A nanobody against an Lcl C-terminal domain-containing protein

The target was an Lcl C-terminal domain-containing protein from Nitrospinota: MEADLLWSKNDSRQELAKWLNWDEAKAYAKACNEQKYLGYSDWRLPAKSELRNLFKNSDAYRELFLNEPKKIKQVVSNYKGGGESSFWTCETRFDSYAWKSYFPSGKELCVDPQVSTTGTSIRLVRDL

The starting binder was a nanobody: EVQLVESGGGLVQAGGSLRLSCVASGITSGLNQMAWYRQPPGNERDWVATIYFNLPLYADSVKGRFTVSRDNAKNTLYLQMNSLEPEDTATYYCWDIGRNIWGQGTLVTVSS

A model of the two together, with the target as the first chain:
């Protein structure tokens, strides 16, 4: 068993009705901690390996986390219907690029942290 | 029942300012997950701004010109719009994201 982790039930798109760049994802985590989101103040961005492990069983991930209300689809016009979701990690490369991970493929890409990227959000995690 | 009512729209010259208000009734837990959208004539609704507790987020087209804020004691969400351009002409709606409730909208017309 990896370290015990608690994942947020909703990702940032479900909470904000908006995709985020990496800097905005960090600001979101800070805001969640300040307001004690779900009763906790120690939320963080996940590591790549933590998302990799979370995505191992794609059917379980879909059952637990992909319970999105229709209102989000109706309003966020850039929702991808056949595509993958991508999620920011806490990890960078060369102090200049930020890693994101894709569900369900498990693809990992390192991209410009300030580019607004359709389909990218953050699922917060905390250590138990 | 929760209702949202926008106000403060009107006709303004380019370069001018307006402040929109969105007053919520029937709310007991504050306006912590709110957004402004706008619908230009003949077009779809576009996202303008979101406020999530103390975190404001803005569309690129309005950054530096618009400011979202709220006063939870008055159950009111605000949108301060400065340096208005004709492209800002639209009906502006407030949206309570968590409750999925929209206001009826307030029309802003920016003339050149």
């Amino acid at each position: 068993m990896e370290a015990d982790l608690l994942w947020s039930k909703n990702d940032s798109r479900q909470e904000l009705a908006k995709w985020l760049n990496w800097d905005e994802a960090k600001a979101y985590a800070k805001a969640c901690n300040e307001q004690k989101y779900l009763g906790y103040s120690d939320w963080r961005l996940p590591a790549k390996s933590e998302l990799r492990n979370l995505f191992k069983n794609s059917d379980a991930y879909r059952e637990l986390f992909l319970n999105e209300p229709k209102k989000i689809k109706q309003v966020v016009s850039n929702y991808k219907g056949g595509g993958e979701s991508s999620f920011w990690t806490c990890e960078t490369r060369f102090d200049s690029y930020a890693w994101k991970s894709y569900f369900p493929s498990g693809k990992e890409l390192c991209v410009d942290p300030q580019v607004s990227t359709t389909g990218t959000s953050i699922r917060l995690v905390r250590d138990l | 029942e929760v209702q949202l009512v926008e106000s403060g729209g009107g006709l303004v010259q380019a370069g001018g300012s307006l402040r929109l208000s969105c007053v919520a009734s029937g709310i007991t837990s504050g306006l912590n997950q709110m957004a402004w959208y706008r619908q230009p004539p003949g077009n779809e609704r576009d996202w303008v701004a979101t406020i999530y507790f103390n975190l404001p987020l803005y569309a690129d087209s309005v950054k530096g010109r618009f400011t979202v804020s709220r006063d939870n004691a008055k159950n009111t969400l605000y949108l301060q719009m400065n340096s208005l351009e004709p492209e800002d002409t639209a009906t502006y709606y407030c949206w309570d994201i968590g409750r999925n409730i929209w206001g009826q909208g307030t029309l802003v017309t920016v003339s050149s």

The site comprised target helices and loops spanning Glu15 to Tyr37 and Lys71 to Ser77. From the binder's CDR2 loop, Tyr52, Phe53, Leu55 and Leu57 covered the surface around target Tyr28. From CDR3, Trp95, Ile97 and Asn100 between them met target Leu16, Ala17, Lys71 and Val75. Numbering runs sequentially along each chain, not by an antibody scheme. All structures and binding changes were computed, and none was confirmed by measurement.

The first step combined Q33R and Y52E. Binder Gln33, in CDR1, had hydrogen-bonded to target Glu15, while Tyr52 lay against target Leu16, Tyr28 and Cys32 and hydrogen-bonded to Gln35. Predicted binding deteriorated sharply. No reliable complex emerged, possibly because a carboxylate was costly to bury in that largely nonpolar patch.

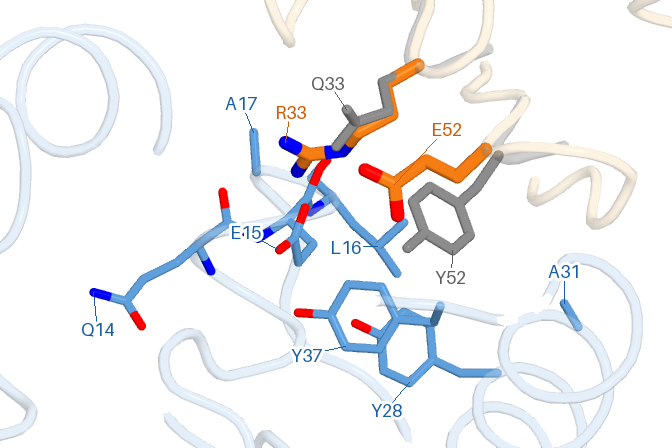
Y52E and Q33R overlaid on the earlier pose near target Glu15 and Tyr28, with old side chains gray, new ones orange and target residues blue. Throughout, dashed lines are the polar contacts of just the one model drawn; a bond that most other predictions lack is treated as absent in the text.

Y52M and I97K replaced the same tyrosine and an isoleucine resting on target Leu16 and Ala17. In terms of modelled binding, the pair was a large setback from the parent sequence. The binder could not be placed confidently; either the lost ring or the added charge may have been responsible.

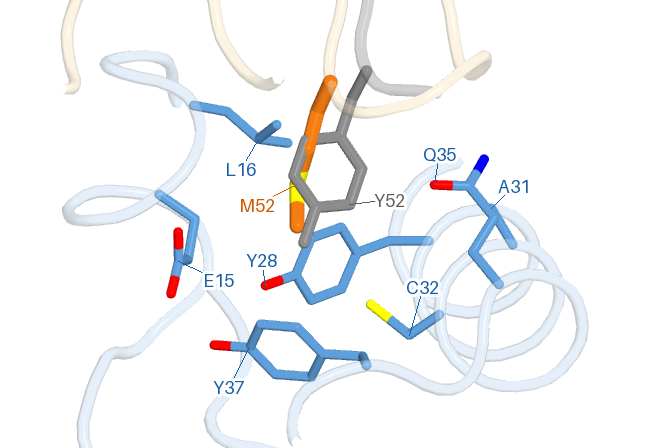
Y52M beside target Leu16, Tyr28 and Cys32.

F53L changed a binder ring that leaned on target Gln35. Against the parent sequence, its predicted binding was judged worse. The pose was uncertain, leaving no contacts to explain the loss.

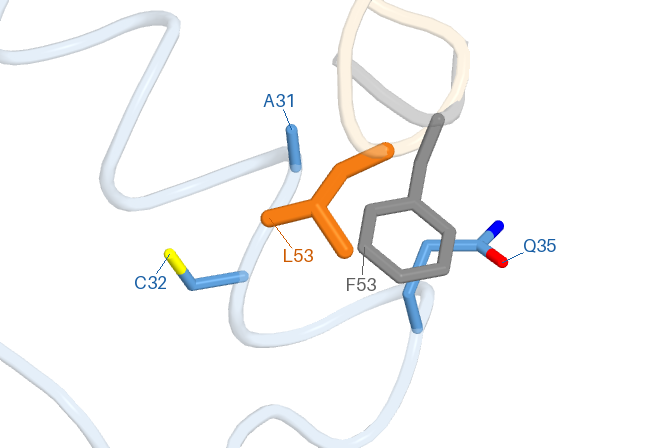
F53L beside target Ala31, Cys32 and Gln35.

T50N and L57Y came next. Binder Thr50 had grazed target Leu16, and Leu57 had contacted target Lys18 and Glu24. Computed binding deteriorated greatly. No dependable pose was found, and crowding by the larger tyrosine was only one possible cause.

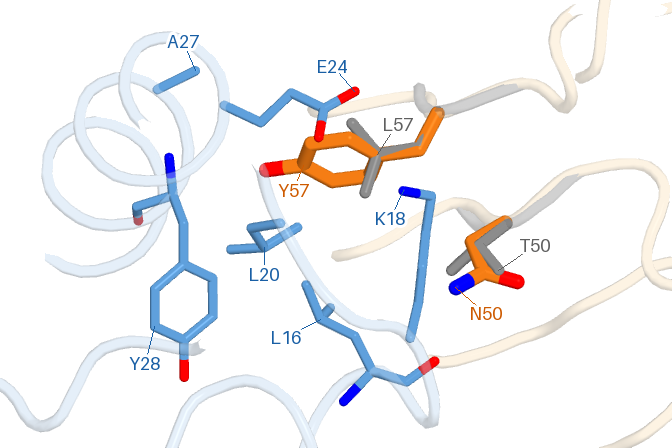
L57Y and T50N overlaid on the earlier pose near target Leu16, Lys18 and Glu24.

Q33A and N54S replaced the glutamine bonded to target Glu15 and a CDR2 asparagine with no steady partner. In predicted binding, this was an improvement, and the variant became the parent sequence. Ala33 only brushed Glu15, but Ser54 hydrogen-bonded to target Glu34. Binder Tyr52 gained contact with Glu15 and lost its bond to target Gln35. The serine's bond or the room left by alanine may have helped, though neither mutation was tested alone.

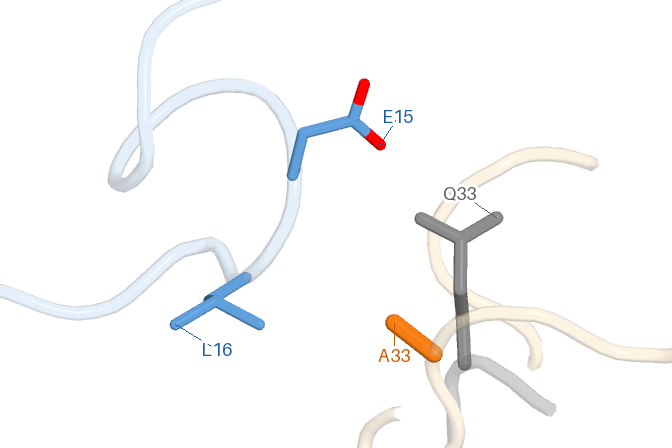
Q33A beside target Glu15 and Leu16.

F53L was then paired with S54I. Binder Phe53 now lay against target Ala31, Cys32, Gln35 and Tyr37, next to the serine bonded to Glu34. The variant's computed binding was judged far worse. It had no trustworthy pose, but isoleucine could not have supplied the serine's hydroxyl, a plausible part of the loss.

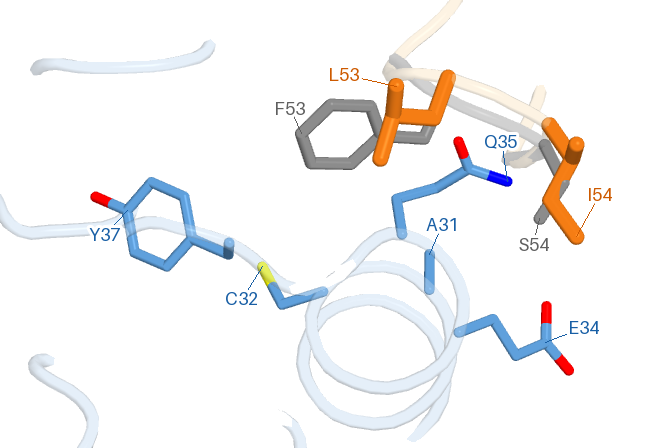
F53L and S54I overlaid on the earlier pose near target Glu34 and Gln35.

I97F enlarged a CDR3 residue that touched target Leu16 and hydrogen-bonded through its backbone to target Lys71. Predicted binding deteriorated severely. The complex was poorly defined, perhaps because the position could not accommodate a rigid ring.

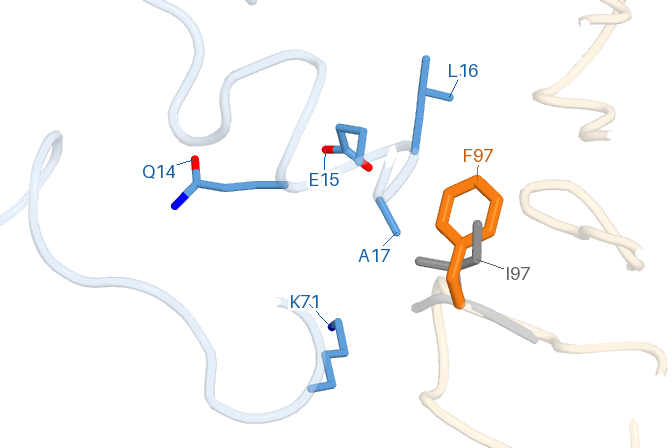
I97F overlaid on the earlier pose near target Leu16 and Lys71.

F53Y and N100V altered the binder ring beside target Cys32 and Gln35 and the asparagine against target Lys71. In modelled binding, they fell behind the parent sequence. Tyr53 retained only Gln35, and although Val100 still met Lys71, the backbone bond from binder Ile97 to that lysine disappeared. Either loss could have mattered.

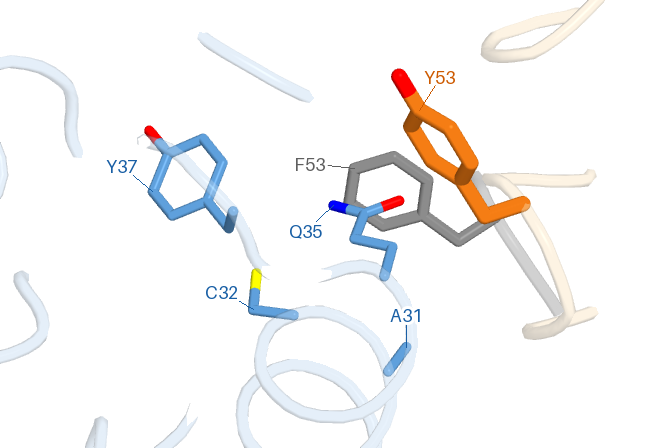
F53Y beside target Cys32, Gln35 and Tyr37.

F53L and I97E changed that same ring and the isoleucine on target Leu16 and Lys71. Compared with the parent sequence, predicted binding was judged worse. Leu53 kept target Cys32 and Gln35, whereas Glu97 merely skimmed target Gln14, Glu15 and Ala17. Binder Tyr37 and Trp95 lost target Val75, although Tyr52 gained a hydrogen bond to Glu15 and Leu57 reached target Leu20. An acid near Glu15 may have unsettled the CDR3 side of the interface.

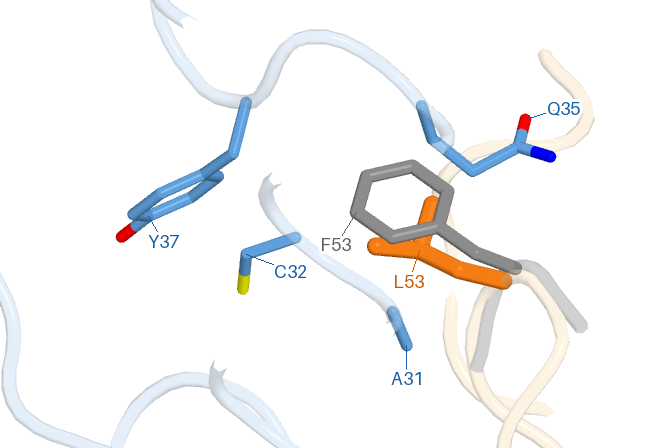
F53L beside target Ala31, Cys32, Gln35 and Tyr37.

F53R and L55F replaced the phenylalanine at target Gln35 and a leucine seated on target Ala27 and Tyr28. Computed binding deteriorated steeply, and no convincing arrangement remained. Added charge or bulk against this helix might have been the cause.

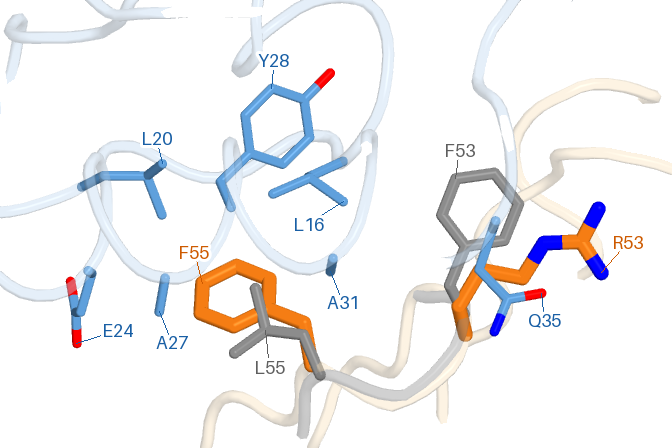
L55F and F53R beside target Ala27, Tyr28 and Gln35.

F53Y alone added a hydroxyl to the ring contacting target Ala31, Cys32, Gln35 and Tyr37. In predicted binding, it was neither a gain nor a loss, and the parent sequence was retained. Tyr53 again touched only Gln35, which suggested that N100V had caused the earlier decline, at least in that pairing.

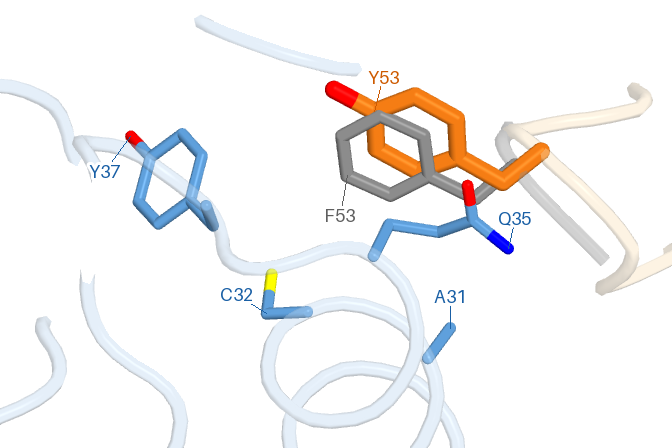
F53Y beside target Ala31, Cys32, Gln35 and Tyr37.

S54T and N100S exchanged the binder's partners for target Glu34 and Lys71. The variant's modelled binding was judged much worse, and its placement was unresolved. Both replacements were polar, so side-chain shape apparently mattered at one or both positions.

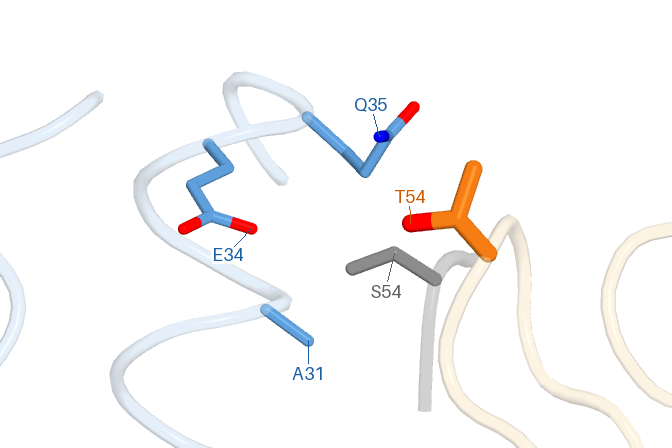
S54T beside target Ala31, Glu34 and Gln35.

S54I and L55Y enlarged the serine bonded to target Glu34 and the leucine on target Ala27 and Tyr28. Predicted binding deteriorated greatly. Without a reliable pose, a lost hydrogen bond and crowding against the helix remained conjectures.

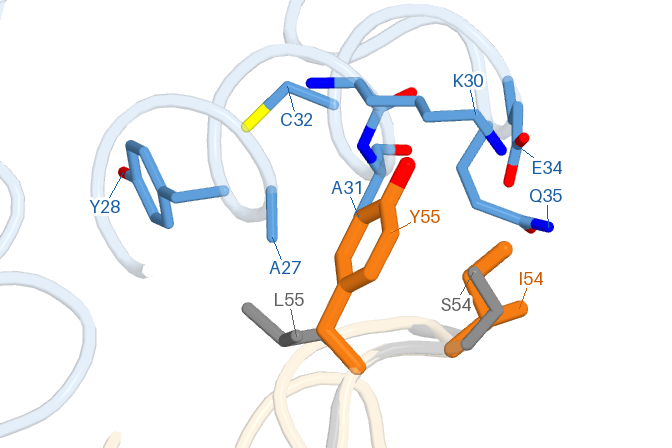
L55Y and S54I overlaid on the earlier pose near target Ala27, Tyr28 and Glu34.

F53L and L55S shrank the binder side chains covering target Ala27, Tyr28 and the patch around Cys32. In computed binding, this was a major retreat from the parent sequence. No clear complex formed, perhaps because too much nonpolar surface had been removed.

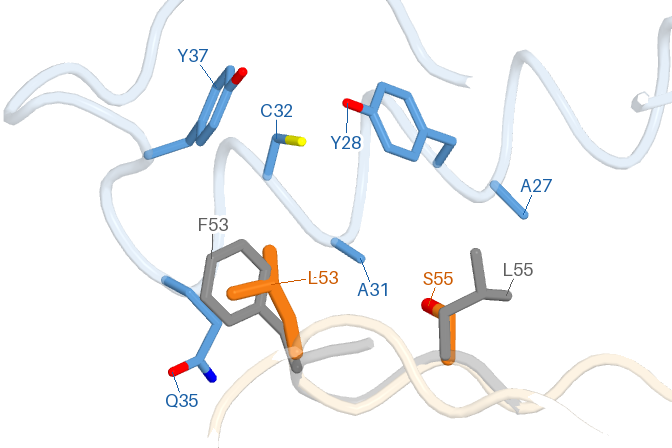
F53L and L55S overlaid on the earlier pose near target Tyr28, Cys32 and Gln35.

Y52L and L57Y followed. Binder Tyr52 had touched target Glu15, Leu16, Tyr28 and Cys32, and Leu57 target Glu24. Predicted binding was judged far worse, with no secure pose. Loss of the ring at 52 was a plausible cause, but L57Y had also figured in an earlier large decline.

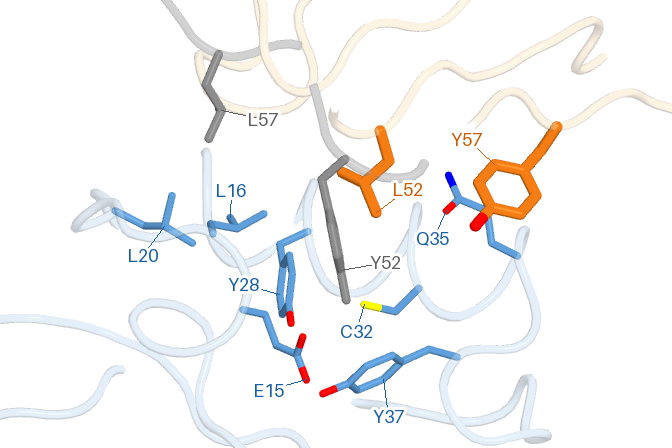
Y52L and L57Y beside target Leu16, Leu20 and Tyr28.

Y52F removed only the hydroxyl from that tyrosine against target Leu16 and Tyr28. Modelled binding improved, and the mutation entered the parent sequence. Phe52 kept target Leu16, Tyr28 and Cys32, and traded Glu15 for Ala31. The hydroxyl, no longer bonded to target Gln35, had probably been an unrewarded polar group in nonpolar surroundings.

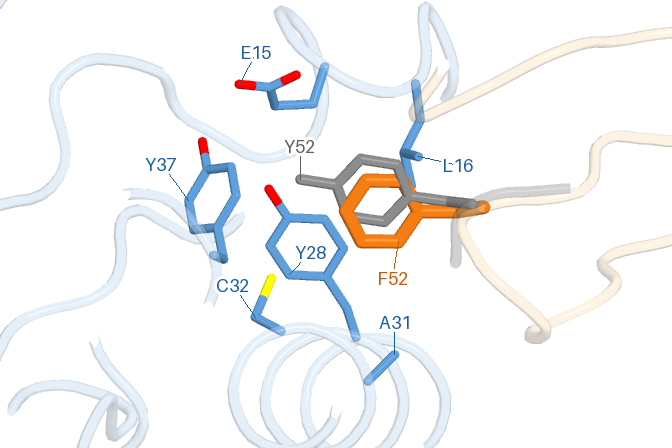
Y52F beside target Leu16, Tyr28, Ala31 and Cys32.

I97F was tried in this background, where the isoleucine rested on target Leu16. In predicted binding, it fell far behind the parent sequence. Phe97 spread over target Gln14, Glu15, Leu16 and Ala17, and binder Phe52 picked up Glu15. The wider contact did not explain the loss, though excess bulk remained a possibility.

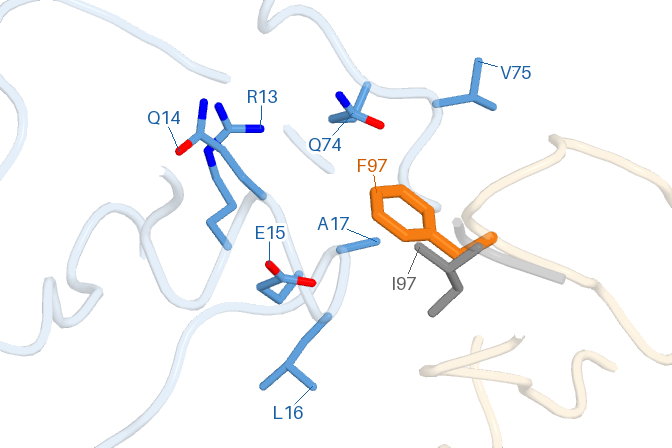
I97F beside target Gln14, Glu15, Leu16 and Ala17.

F53L and I97V trimmed the phenylalanine, now on target Ala31 and Gln35, and the isoleucine on target Leu16. The variant's computed binding was judged better, and both mutations were carried forward. Leu53 met target Cys32, Gln35 and Tyr37, while Val97 touched Leu16 and target Lys71 and restored the backbone bond to that lysine. Binder Ala33 also reached Leu16, and Phe52 added target Glu15 and Tyr37. Smaller side chains may have let the loops settle more closely. Since F53L alone had been unfavorable in the starting binder, its effect here could not be separated from I97V or the intervening mutations.

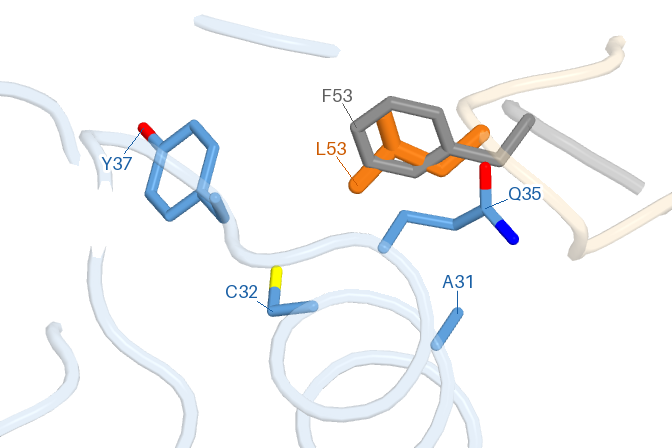
F53L beside target Cys32, Gln35 and Tyr37.

G98R gave a side chain to a CDR3 glycine that scarcely reached target Lys71. Predicted binding remained comparable, and the mutation was not kept. Arg98 formed a salt bridge with target Glu15, while binder Trp95 lost contact with Lys71, so the changes may have cancelled.

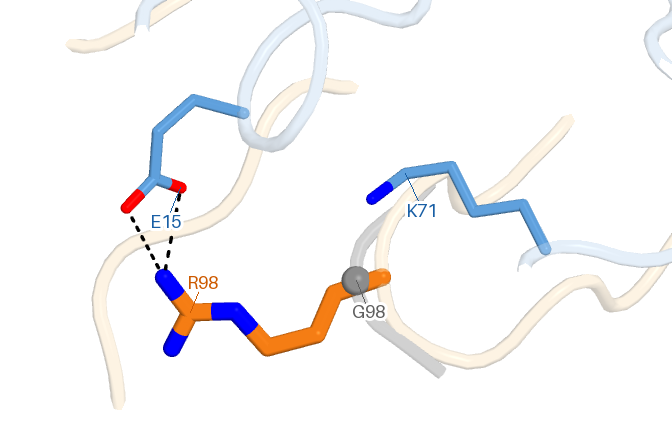
G98R beside target Glu15 and Lys71.

The best design carried Q33A, Y52F, F53L, N54S and I97V, had a confidently modelled interface, and was predicted to bind far better than the starting nanobody: EVQLVESGGGLVQAGGSLRLSCVASGITSGLNAMAWYRQPPGNERDWVATIFLSLPLYADSVKGRFTVSRDNAKNTLYLQMNSLEPEDTATYYCWDVGRNIWGQGTLVTVSS

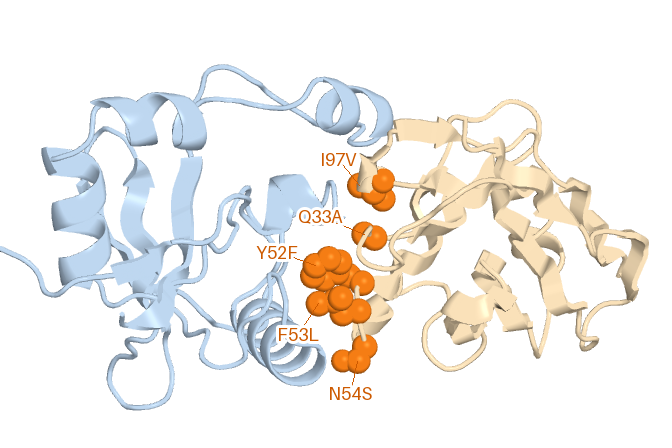
The whole final complex, with the target pale blue, the binder pale orange and side chains that differ from the start as orange spheres.

The predictions favored a compact, mostly nonpolar binder surface. Position 52 did best with phenylalanine against target Leu16 and Tyr28, supported by Leu55 on target Ala27 and Tyr28 and Leu57 on target Glu24. Ser54, bonded to target Glu34, was favored together with a small Ala33. Position 53 accepted phenylalanine or tyrosine, while leucine was favored only alongside Val97 in the Phe52 background. CDR3 did best with a modest aliphatic residue at 97 on target Leu16 and asparagine at 100 beside target Lys71. Binder Tyr37, Trp95 and Trp102 on target Val75, and Trp47 on target Lys18, completed the interface but were never varied.

The predictions argued most directly against phenylalanine at 97. On the weaker evidence of paired mutations, they also discouraged charge at 97, nonaromatic residues at 52, branched residues at 54, and replacement of Leu55, Leu57 or Asn100. For this target, a close fit appeared to matter more to predicted binding than broader contact or an added salt bridge.